Researcher: The target is a DUF427 domain-containing protein from Rhodospirillales, possibly just one domain of it, and the binder is a nanobody.

Target sequence: MTDESHRAEISMAGEPYVAKVAGVTVARSDRAMVLEEVYGEKSYPPVIYFPREDVAAESLQPTDHHSHCPIKGDASYFTVKADGEALENAAWTYPQPLPQAAAVKGYVAFYPDKVIVERA

Starting nanobody: QVQLQESGGGTVQPGGSLKLSCSAAPEFMAFVKVAGWFRQAPGQEREFVAGIVMRDGSTYYADSVKGRFTISRDNAMNAVYLQMNSVKAEDTAVYYCAAKFELNLRFREKDFDYWGQGTQVTVSS

Backbone model:
């Protein structure tokens, strides 16, 4: 079932973060979380998760795309809209995460090559 | 150990078509710079089939599949595909999705860091 070598760790970012599309801020939070994921000895770059209420509601349009992670659960996706741009499936969320991802339930993360995520 | 998942394998007649898909969690796909497909027939080494640079969509193919197979990325679906057309008996193999976070144009098995478990493609009448 769950591979012990595949783990996720979640912590508070401890600093404010913003997400921007074409210079327009679509999220800003003092309460962002950092998700770090490890496969055996290999690690992914960290991912910043924003509380849903800290993301501009008009920027997110749900899509029909879904994906599955065996340790985080099922992700749902959004098109991110700002400044006349529509970036299809550029954000995701885990509405009902598995235990290792419980701390980011309902939080929103963004693809970094579509949405700029940086310290504020 | 890695969570790349292939789908779409099965049995197909010579001259037919199949489309393979490769997916993973968004935290993984977000950082892939190069993805590819490899295949392994019984008793053979795993061989390169096709590769794609995720950022710009540049594609690369083994000579044995050029003109018949197409690798693609769907930015909207965050997935990598292998469209297999005009399949031949020698295309029978287990097909593996592979990925790396480094942007380089080396397509040997050892140049890829992450692998799926494979999906069987069988070409038979």
């Amino acid at each position: 079932m769950t591979d012990e070598s595949h783990r996720a760790e979640i912590s508070m970012a401890g600093e404010p973060y913003v997400a921007k599309v074409a210079g327009v801020t679509v999220a800003r939070s003092d309460r962002a979380m950092v998700l770090e994921e490890v496969y055996g000895e290999k690690s992914y770059p960290p991912v910043i998760y924003f509380p849903r209420e800290d993301v501009a509601a008009e920027s997110l349009q749900p899509t029909d795309h879904h994906s599955h992670c065996p340790i985080k659960g099922d992700a749902s996706y959004f098109t991110v809209k700002a400044d006349g741009e529509a970036l299809e499936n550029a954000a995701w969320t885990y509405p009902q995460p598995l235990p290792q991802a419980a701390a980011v339930k309902g939080y929103v993360a963004f693809y970094p090559d579509k949405v700029i995520v940086e310290r504020a | 150990q890695v969570q790349l998942q292939e789908s779409g394998g099965g049995t197909v007649q010579p001259g037919g078509s199949l489309k393979l898909s490769c997916s993973a969690a968004p935290e993984f796909m977000a950082f892939v710079k190069v993805a590819g497909w490899f295949r392994q027939a019984p008793g053979q080494e795993r061989e390169f089939v096709a590769g794609i640079v995720m950022r710009d969509g540049s594609t690369y193919y083994a000579d044995s599949v050029k003109g018949r197979f197409t690798i693609s990325r769907d930015n909207a679906m965050n997935a990598v595909y292998l469209q297999m057309n005009s399949v031949k008996a020698e295309d029978t193999a287990v097909y593996y999705c592979a990925a790396k976070f480094e942007l380089n144009l080396r397509f040997r098995e050892k140049d890829f860091d992450y692998w799926g478990q494979g999906t069987q493609v069988t070409v038979s009448s």

What is the site like?

Modeller: It is a patch of strands and loops rich in aromatic side chains. The nanobody's CDR1 lies against target Y44, P45, V47, Y77, W92, Y111 and P112, while CDR3 reaches K42, Y44 and P45. Framework residues 75 to 78 add contacts alongside. Numbering is sequential along each chain and follows no antibody scheme. All the structures and outcomes here come from computation, and none has been measured.

Researcher: What does the swap Y114W do in the nanobody's CDR3?

Modeller: Predicted affinity rises, and this variant becomes the running best. The tyrosine touches only target K42, whereas tryptophan also reaches Y39 and Y44. Its larger ring system probably covers more of this aromatic surface.

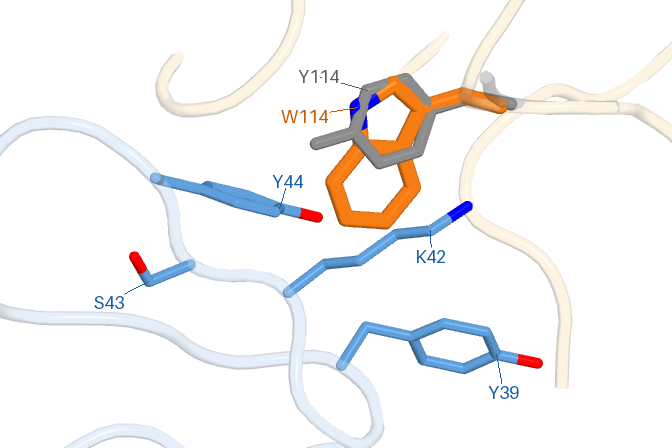
Y114W beside target Y39, K42, S43 and Y44, with the old side chain gray, the new one orange and target residues blue. These views use one predicted model apiece and draw its polar contacts as dashes; some don't hold up in repeat predictions, and the text doesn't count them.

Researcher: On top of that, P26D+F31Y in CDR1?

Modeller: The pair ranks far worse and is dropped. Binder P26 normally nestles against target Y77, W92 and Y111, and F31 against P45 and V47. The variant has no reliable placement, so its contacts can't be read. A charge among those rings could be costly, but the two swaps can't be separated here.

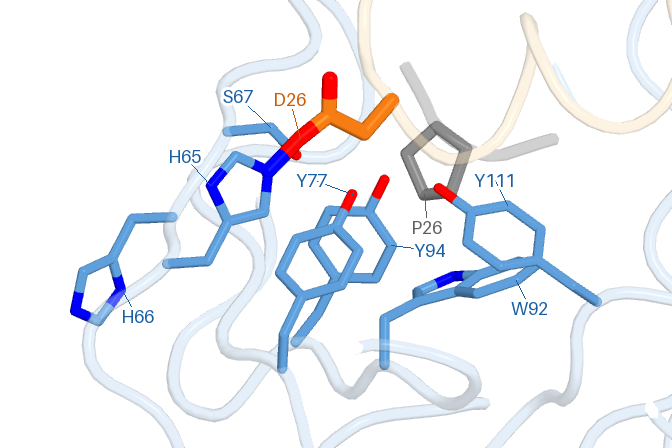
P26D with target H65, H66, S67, Y77, W92, Y94 and Y111.

Researcher: And R106Y in CDR3?

Modeller: It is predicted to be tolerated, with about the same rank, so the running best stays. Neither arginine nor tyrosine keeps a lasting contact with the target, which fits the lack of effect.

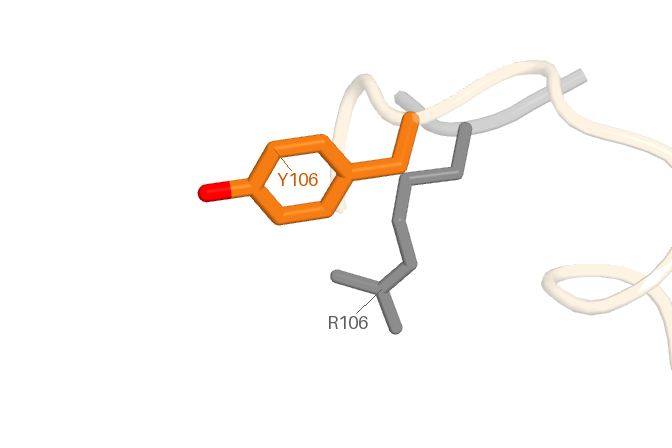
R106Y, with no target residue near enough to draw.

Researcher: How does F31T fare in CDR1?

Modeller: It comes out behind in the prediction, and F31 stays. Phenylalanine spans target P45 and V47, while threonine touches only P45. A short, polar side chain probably leaves too much of that nonpolar patch uncovered.

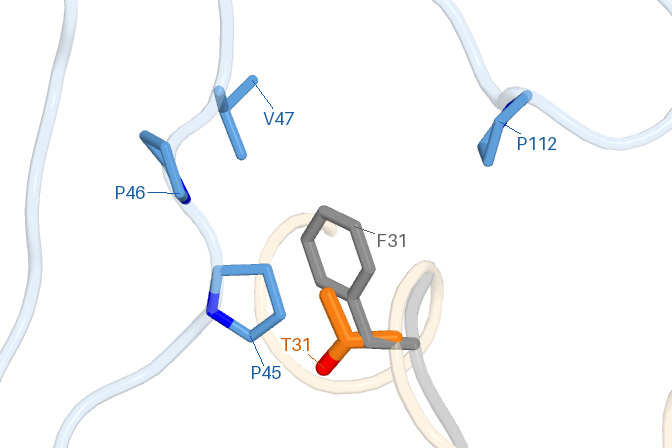
F31T with target P45, P46, V47 and P112.

Researcher: What about F101L+R106K, both in CDR3?

Modeller: Together they rank better, and both join the running best. Leucine keeps the phenylalanine's contact with target Y44 but loses P45, and lysine at 106 stays clear of the target, as arginine does. Position 101 is the likelier source because it is at the interface, but neither swap is isolated and the contacts don't explain the gain.

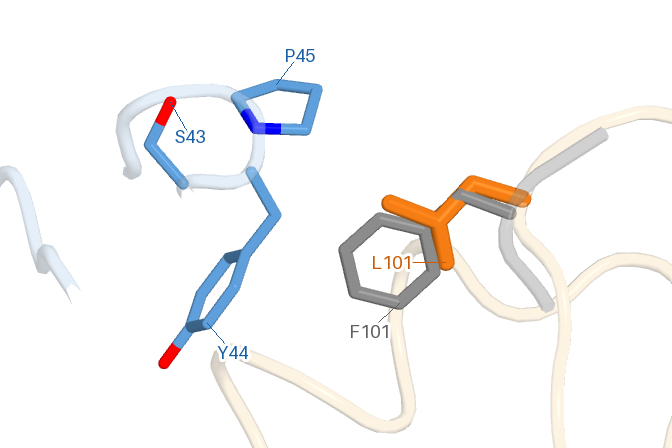
F101L with target S43, Y44 and P45.

Researcher: Back in CDR1, A30V?

Modeller: Predicted affinity falls sharply, so alanine stays. It sits against target Y111 and P112, and valine keeps both and adds W92. However, binder P26 loses Y111, and framework A76 loses its contact with target E88 and its backbone hydrogen bond to N89, though it still touches that residue. The branched side chain seems to wedge into a tight space and shift its neighbours.

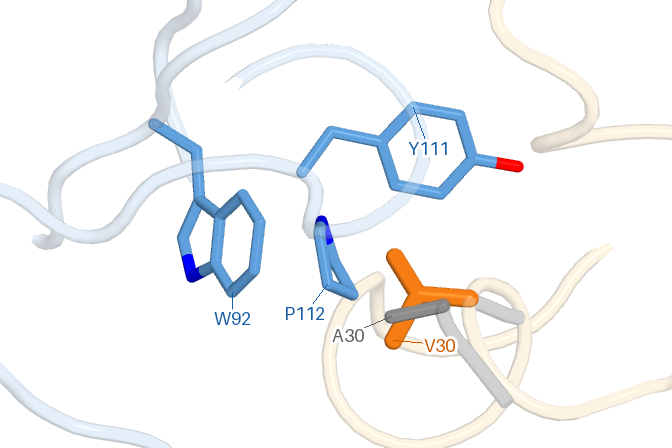
A30V with target W92, Y111 and P112.

Researcher: Take L101M+D113L in CDR3.

Modeller: That variant lands far behind in the prediction and is set aside. In the running best, binder L101 touches target Y44, and binder D113 has a backbone hydrogen bond with K42. After the swaps the model can't place the nanobody with confidence, and either or both could be responsible.

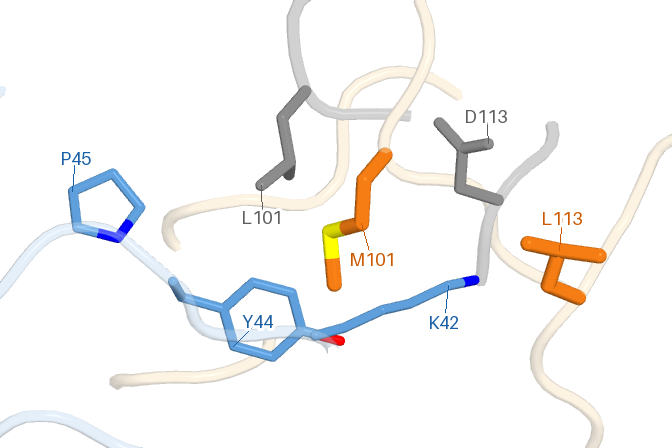
L101M+D113L with target K42, Y44 and P45.

Researcher: What happens with F31Y+L101I?

Modeller: It ranks worse, and neither swap is kept. Tyrosine 31 retains target P45, trades V47 for P112 and forms a hydrogen bond to the P46 backbone. Isoleucine 101 loses Y44 and only grazes P45, perhaps because it branches closer to the backbone than leucine. Binder D113 gains a salt bridge with target K42, yet the pair still trails.

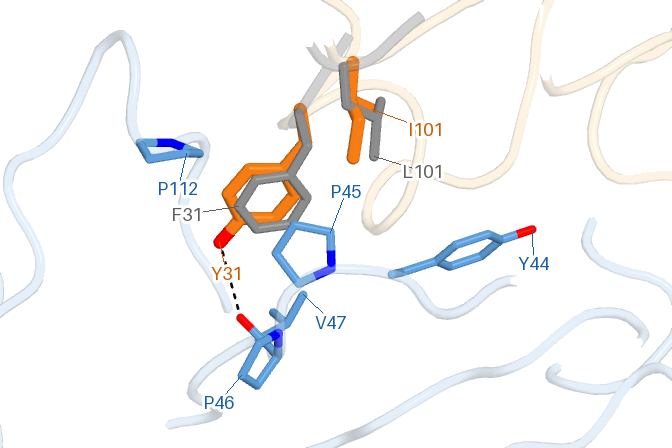
F31Y+L101I with target Y44, P45, P46, V47 and P112.

Researcher: How about P26S in CDR1?

Modeller: The swap is predicted to be damaging, so proline remains. Serine leaves the cluster of target Y77, W92 and Y111, touching C69 instead and making a backbone-to-backbone hydrogen bond with H68. Binder A25 also loses C69, and E27 loses V47. The new polar contacts apparently don't replace a compact, rigid ring seated among aromatics.

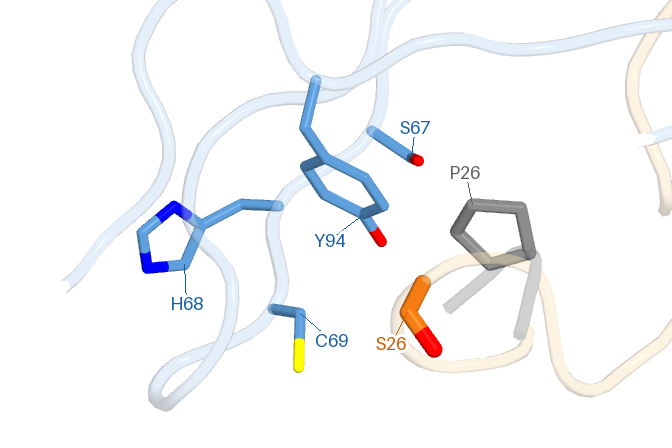
P26S with target S67, H68, C69 and Y94, the old binder overlaid on the new pose.

Researcher: And A30E?

Modeller: It ranks much worse and is dropped. No dependable pose emerges, but alanine's snug place against target Y111 and P112 suggests little room for a long, charged side chain. With the valine result, that points to a size limit.

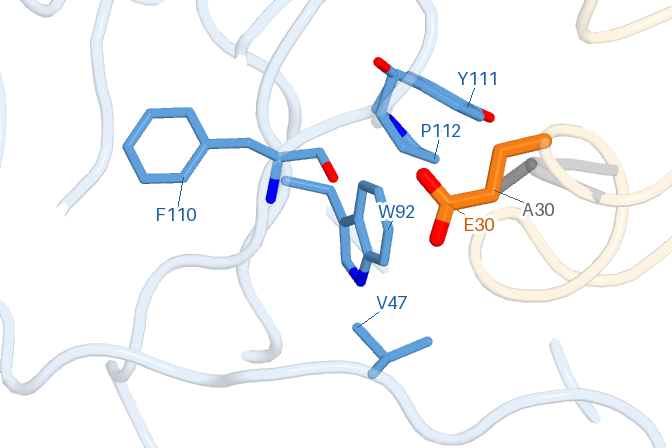
A30E overlaid on the earlier design's pose, with target V47, W92, F110, Y111 and P112.

Researcher: What does F31Y do alone?

Modeller: The prediction is essentially level, and the running best keeps phenylalanine. Tyrosine holds on to target P45, gives up V47 and adds the hydrogen bond to the P46 backbone, apparently an even trade. This suggests that L101I accounts for the setback in F31Y+L101I. It also casts suspicion on P26D in P26D+F31Y.

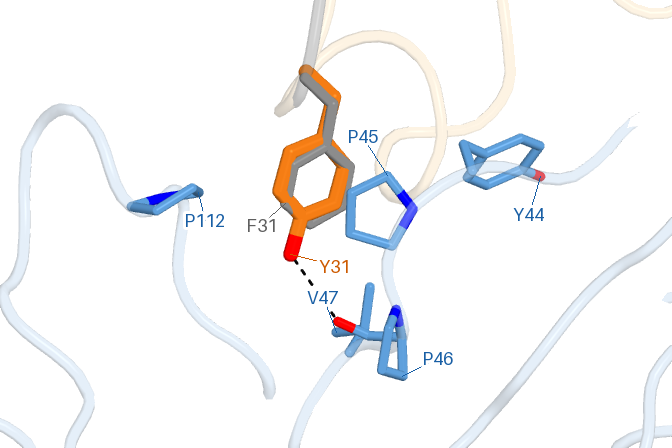
F31Y with target Y44, P45, P46, V47 and P112.

Researcher: Suppose CDR3 gets its tyrosine back, with W114Y.

Modeller: Predicted affinity falls, and tryptophan stays. In the running best it lies across target Y39, K42, S43 and Y44, whereas tyrosine reaches only K42. Binder L101 loses Y44 as well. Swaps in both directions thus support the broader ring here.

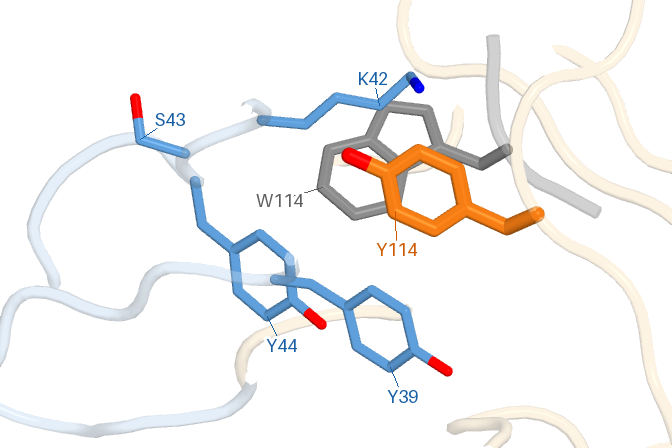
W114Y with target Y39, K42, S43 and Y44.

Researcher: What of P26L?

Modeller: It comes out a long way behind in the prediction and isn't kept. Proline's contacts with target Y77, W92 and Y111 give way to an uncertain pose. Leucine is nonpolar too, so proline's compact shape or its restraint of the backbone probably matters beyond hydrophobicity.

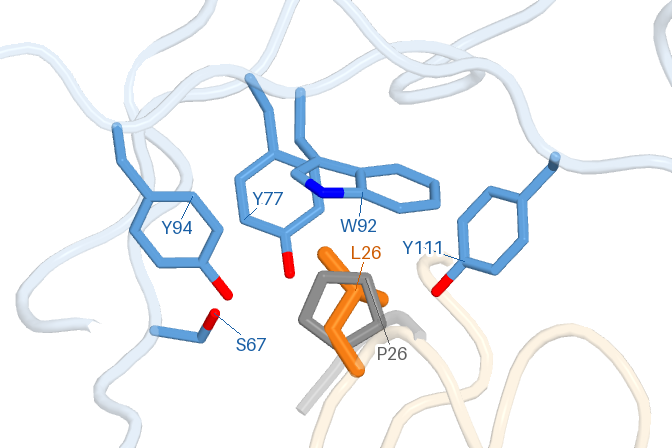
P26L with target S67, Y77, W92, Y94 and Y111.

Researcher: And F28W, also in CDR1?

Modeller: This is predicted to be very damaging, so F28 stays. Phenylalanine rests on target Y44, and with tryptophan the model finds no convincing arrangement. The larger ring may not fit, though there are no contacts to confirm that.

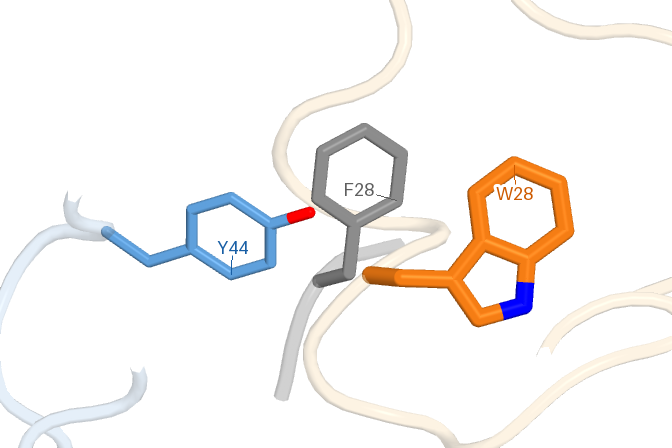
F28W with target Y44.

Researcher: How does D113E in the nanobody's CDR3 compare?

Modeller: Predicted affinity hardly moves, and aspartate is retained. Both residues form a backbone hydrogen bond with target K42. Lengthening the side chain while keeping its charge plausibly leaves that link undisturbed.

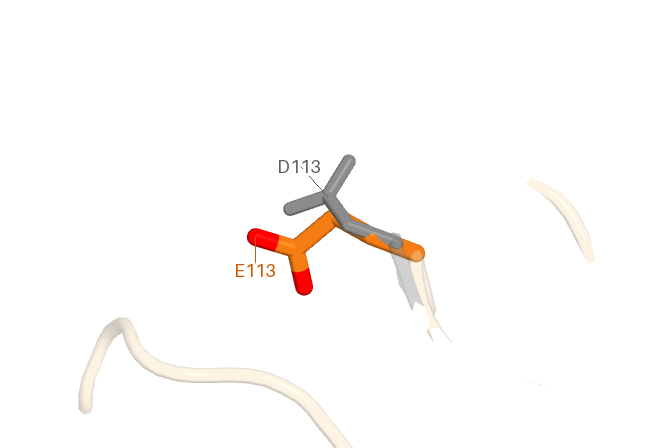
D113E, with no target residue within drawing range.

Researcher: What does E27P do in CDR1?

Modeller: It comes out far ahead in the prediction and becomes the running best. Glutamate has a salt bridge with target K72, hydrogen bonds to Y49 and Y94, and contacts including V47 and W92, but it also sits near the like-charged E37. Proline gives up those polar links, keeps V47 and W92, and adds Y44. Target K72 now forms a hydrogen bond with the backbone of binder P26. Removing a charge from a largely nonpolar spot near another acid, and stiffening the loop, may outweigh the lost bonds.

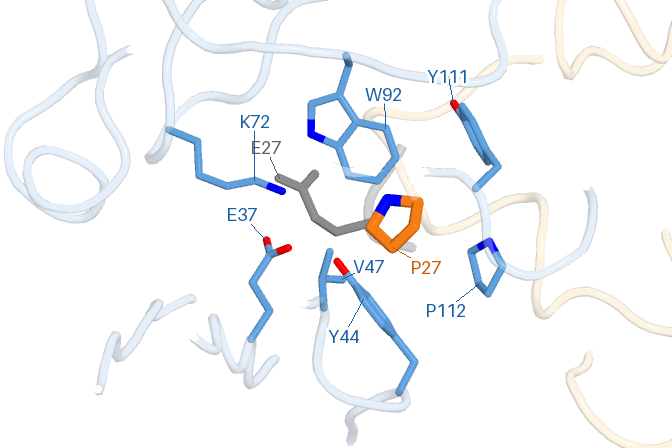
E27P with target E37, Y44, V47, K72, W92, Y111 and P112.

Researcher: With that in place, P26W?

Modeller: It ranks far worse, and proline stays. P26 fits against target Y77, W92 and Y111 with its backbone bonded to K72, while the tryptophan variant has no trustworthy pose. A bulky ring probably can't occupy the same space or shape the loop the same way.

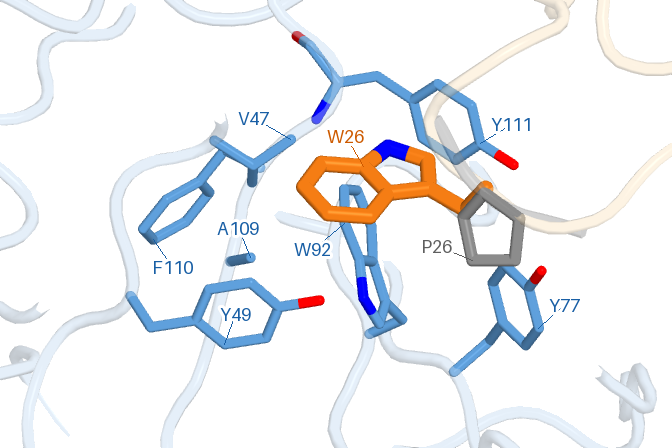
P26W overlaid on the earlier design's pose, with target V47, Y49, Y77, W92, A109, F110 and Y111.

Researcher: Which design is best overall?

Modeller: The one carrying E27P+F101L+R106K+Y114W. It ranks far better than the start, and its interface is predicted with confidence.

Final nanobody: QVQLQESGGGTVQPGGSLKLSCSAAPPFMAFVKVAGWFRQAPGQEREFVAGIVMRDGSTYYADSVKGRFTISRDNAMNAVYLQMNSVKAEDTAVYYCAAKLELNLKFREKDFDWWGQGTQVTVSS

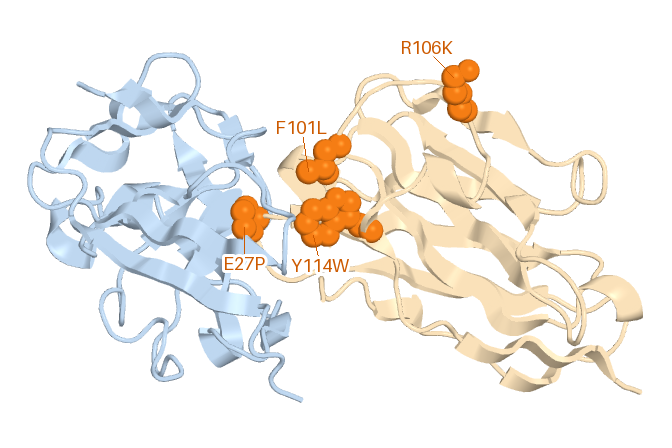
The final complex, with the target pale blue, the binder pale orange and side chains that differ from the start as orange spheres.

Researcher: So what does this target want from a binder?

Modeller: The predictions favor a compact, nonpolar CDR1. That means proline at 26 against target Y77, W92 and Y111, and proline at 27 against Y44, V47 and W92. They also favor a small alanine at 30 beside target P112, phenylalanine at 28 on Y44, and phenylalanine or tyrosine at 31 over P45.

In CDR3, they favor tryptophan at 114 against target Y39 and K42, and accept either acidic residue at 113. Leucine at 101 is supported only as part of a pair, and it makes no steady contact in the final pose. Position 106 stays off the target and appears permissive. Framework residues 75 to 78 meet target H65, E88, N89, Y111 and K114, but no variant tests them.

The predictions argue against replacing binder P26, enlarging 28 or 30, shrinking 31 to threonine and probably putting isoleucine at 101. At 27, they prefer proline's nonpolar fit to glutamate, even at the cost of a salt bridge.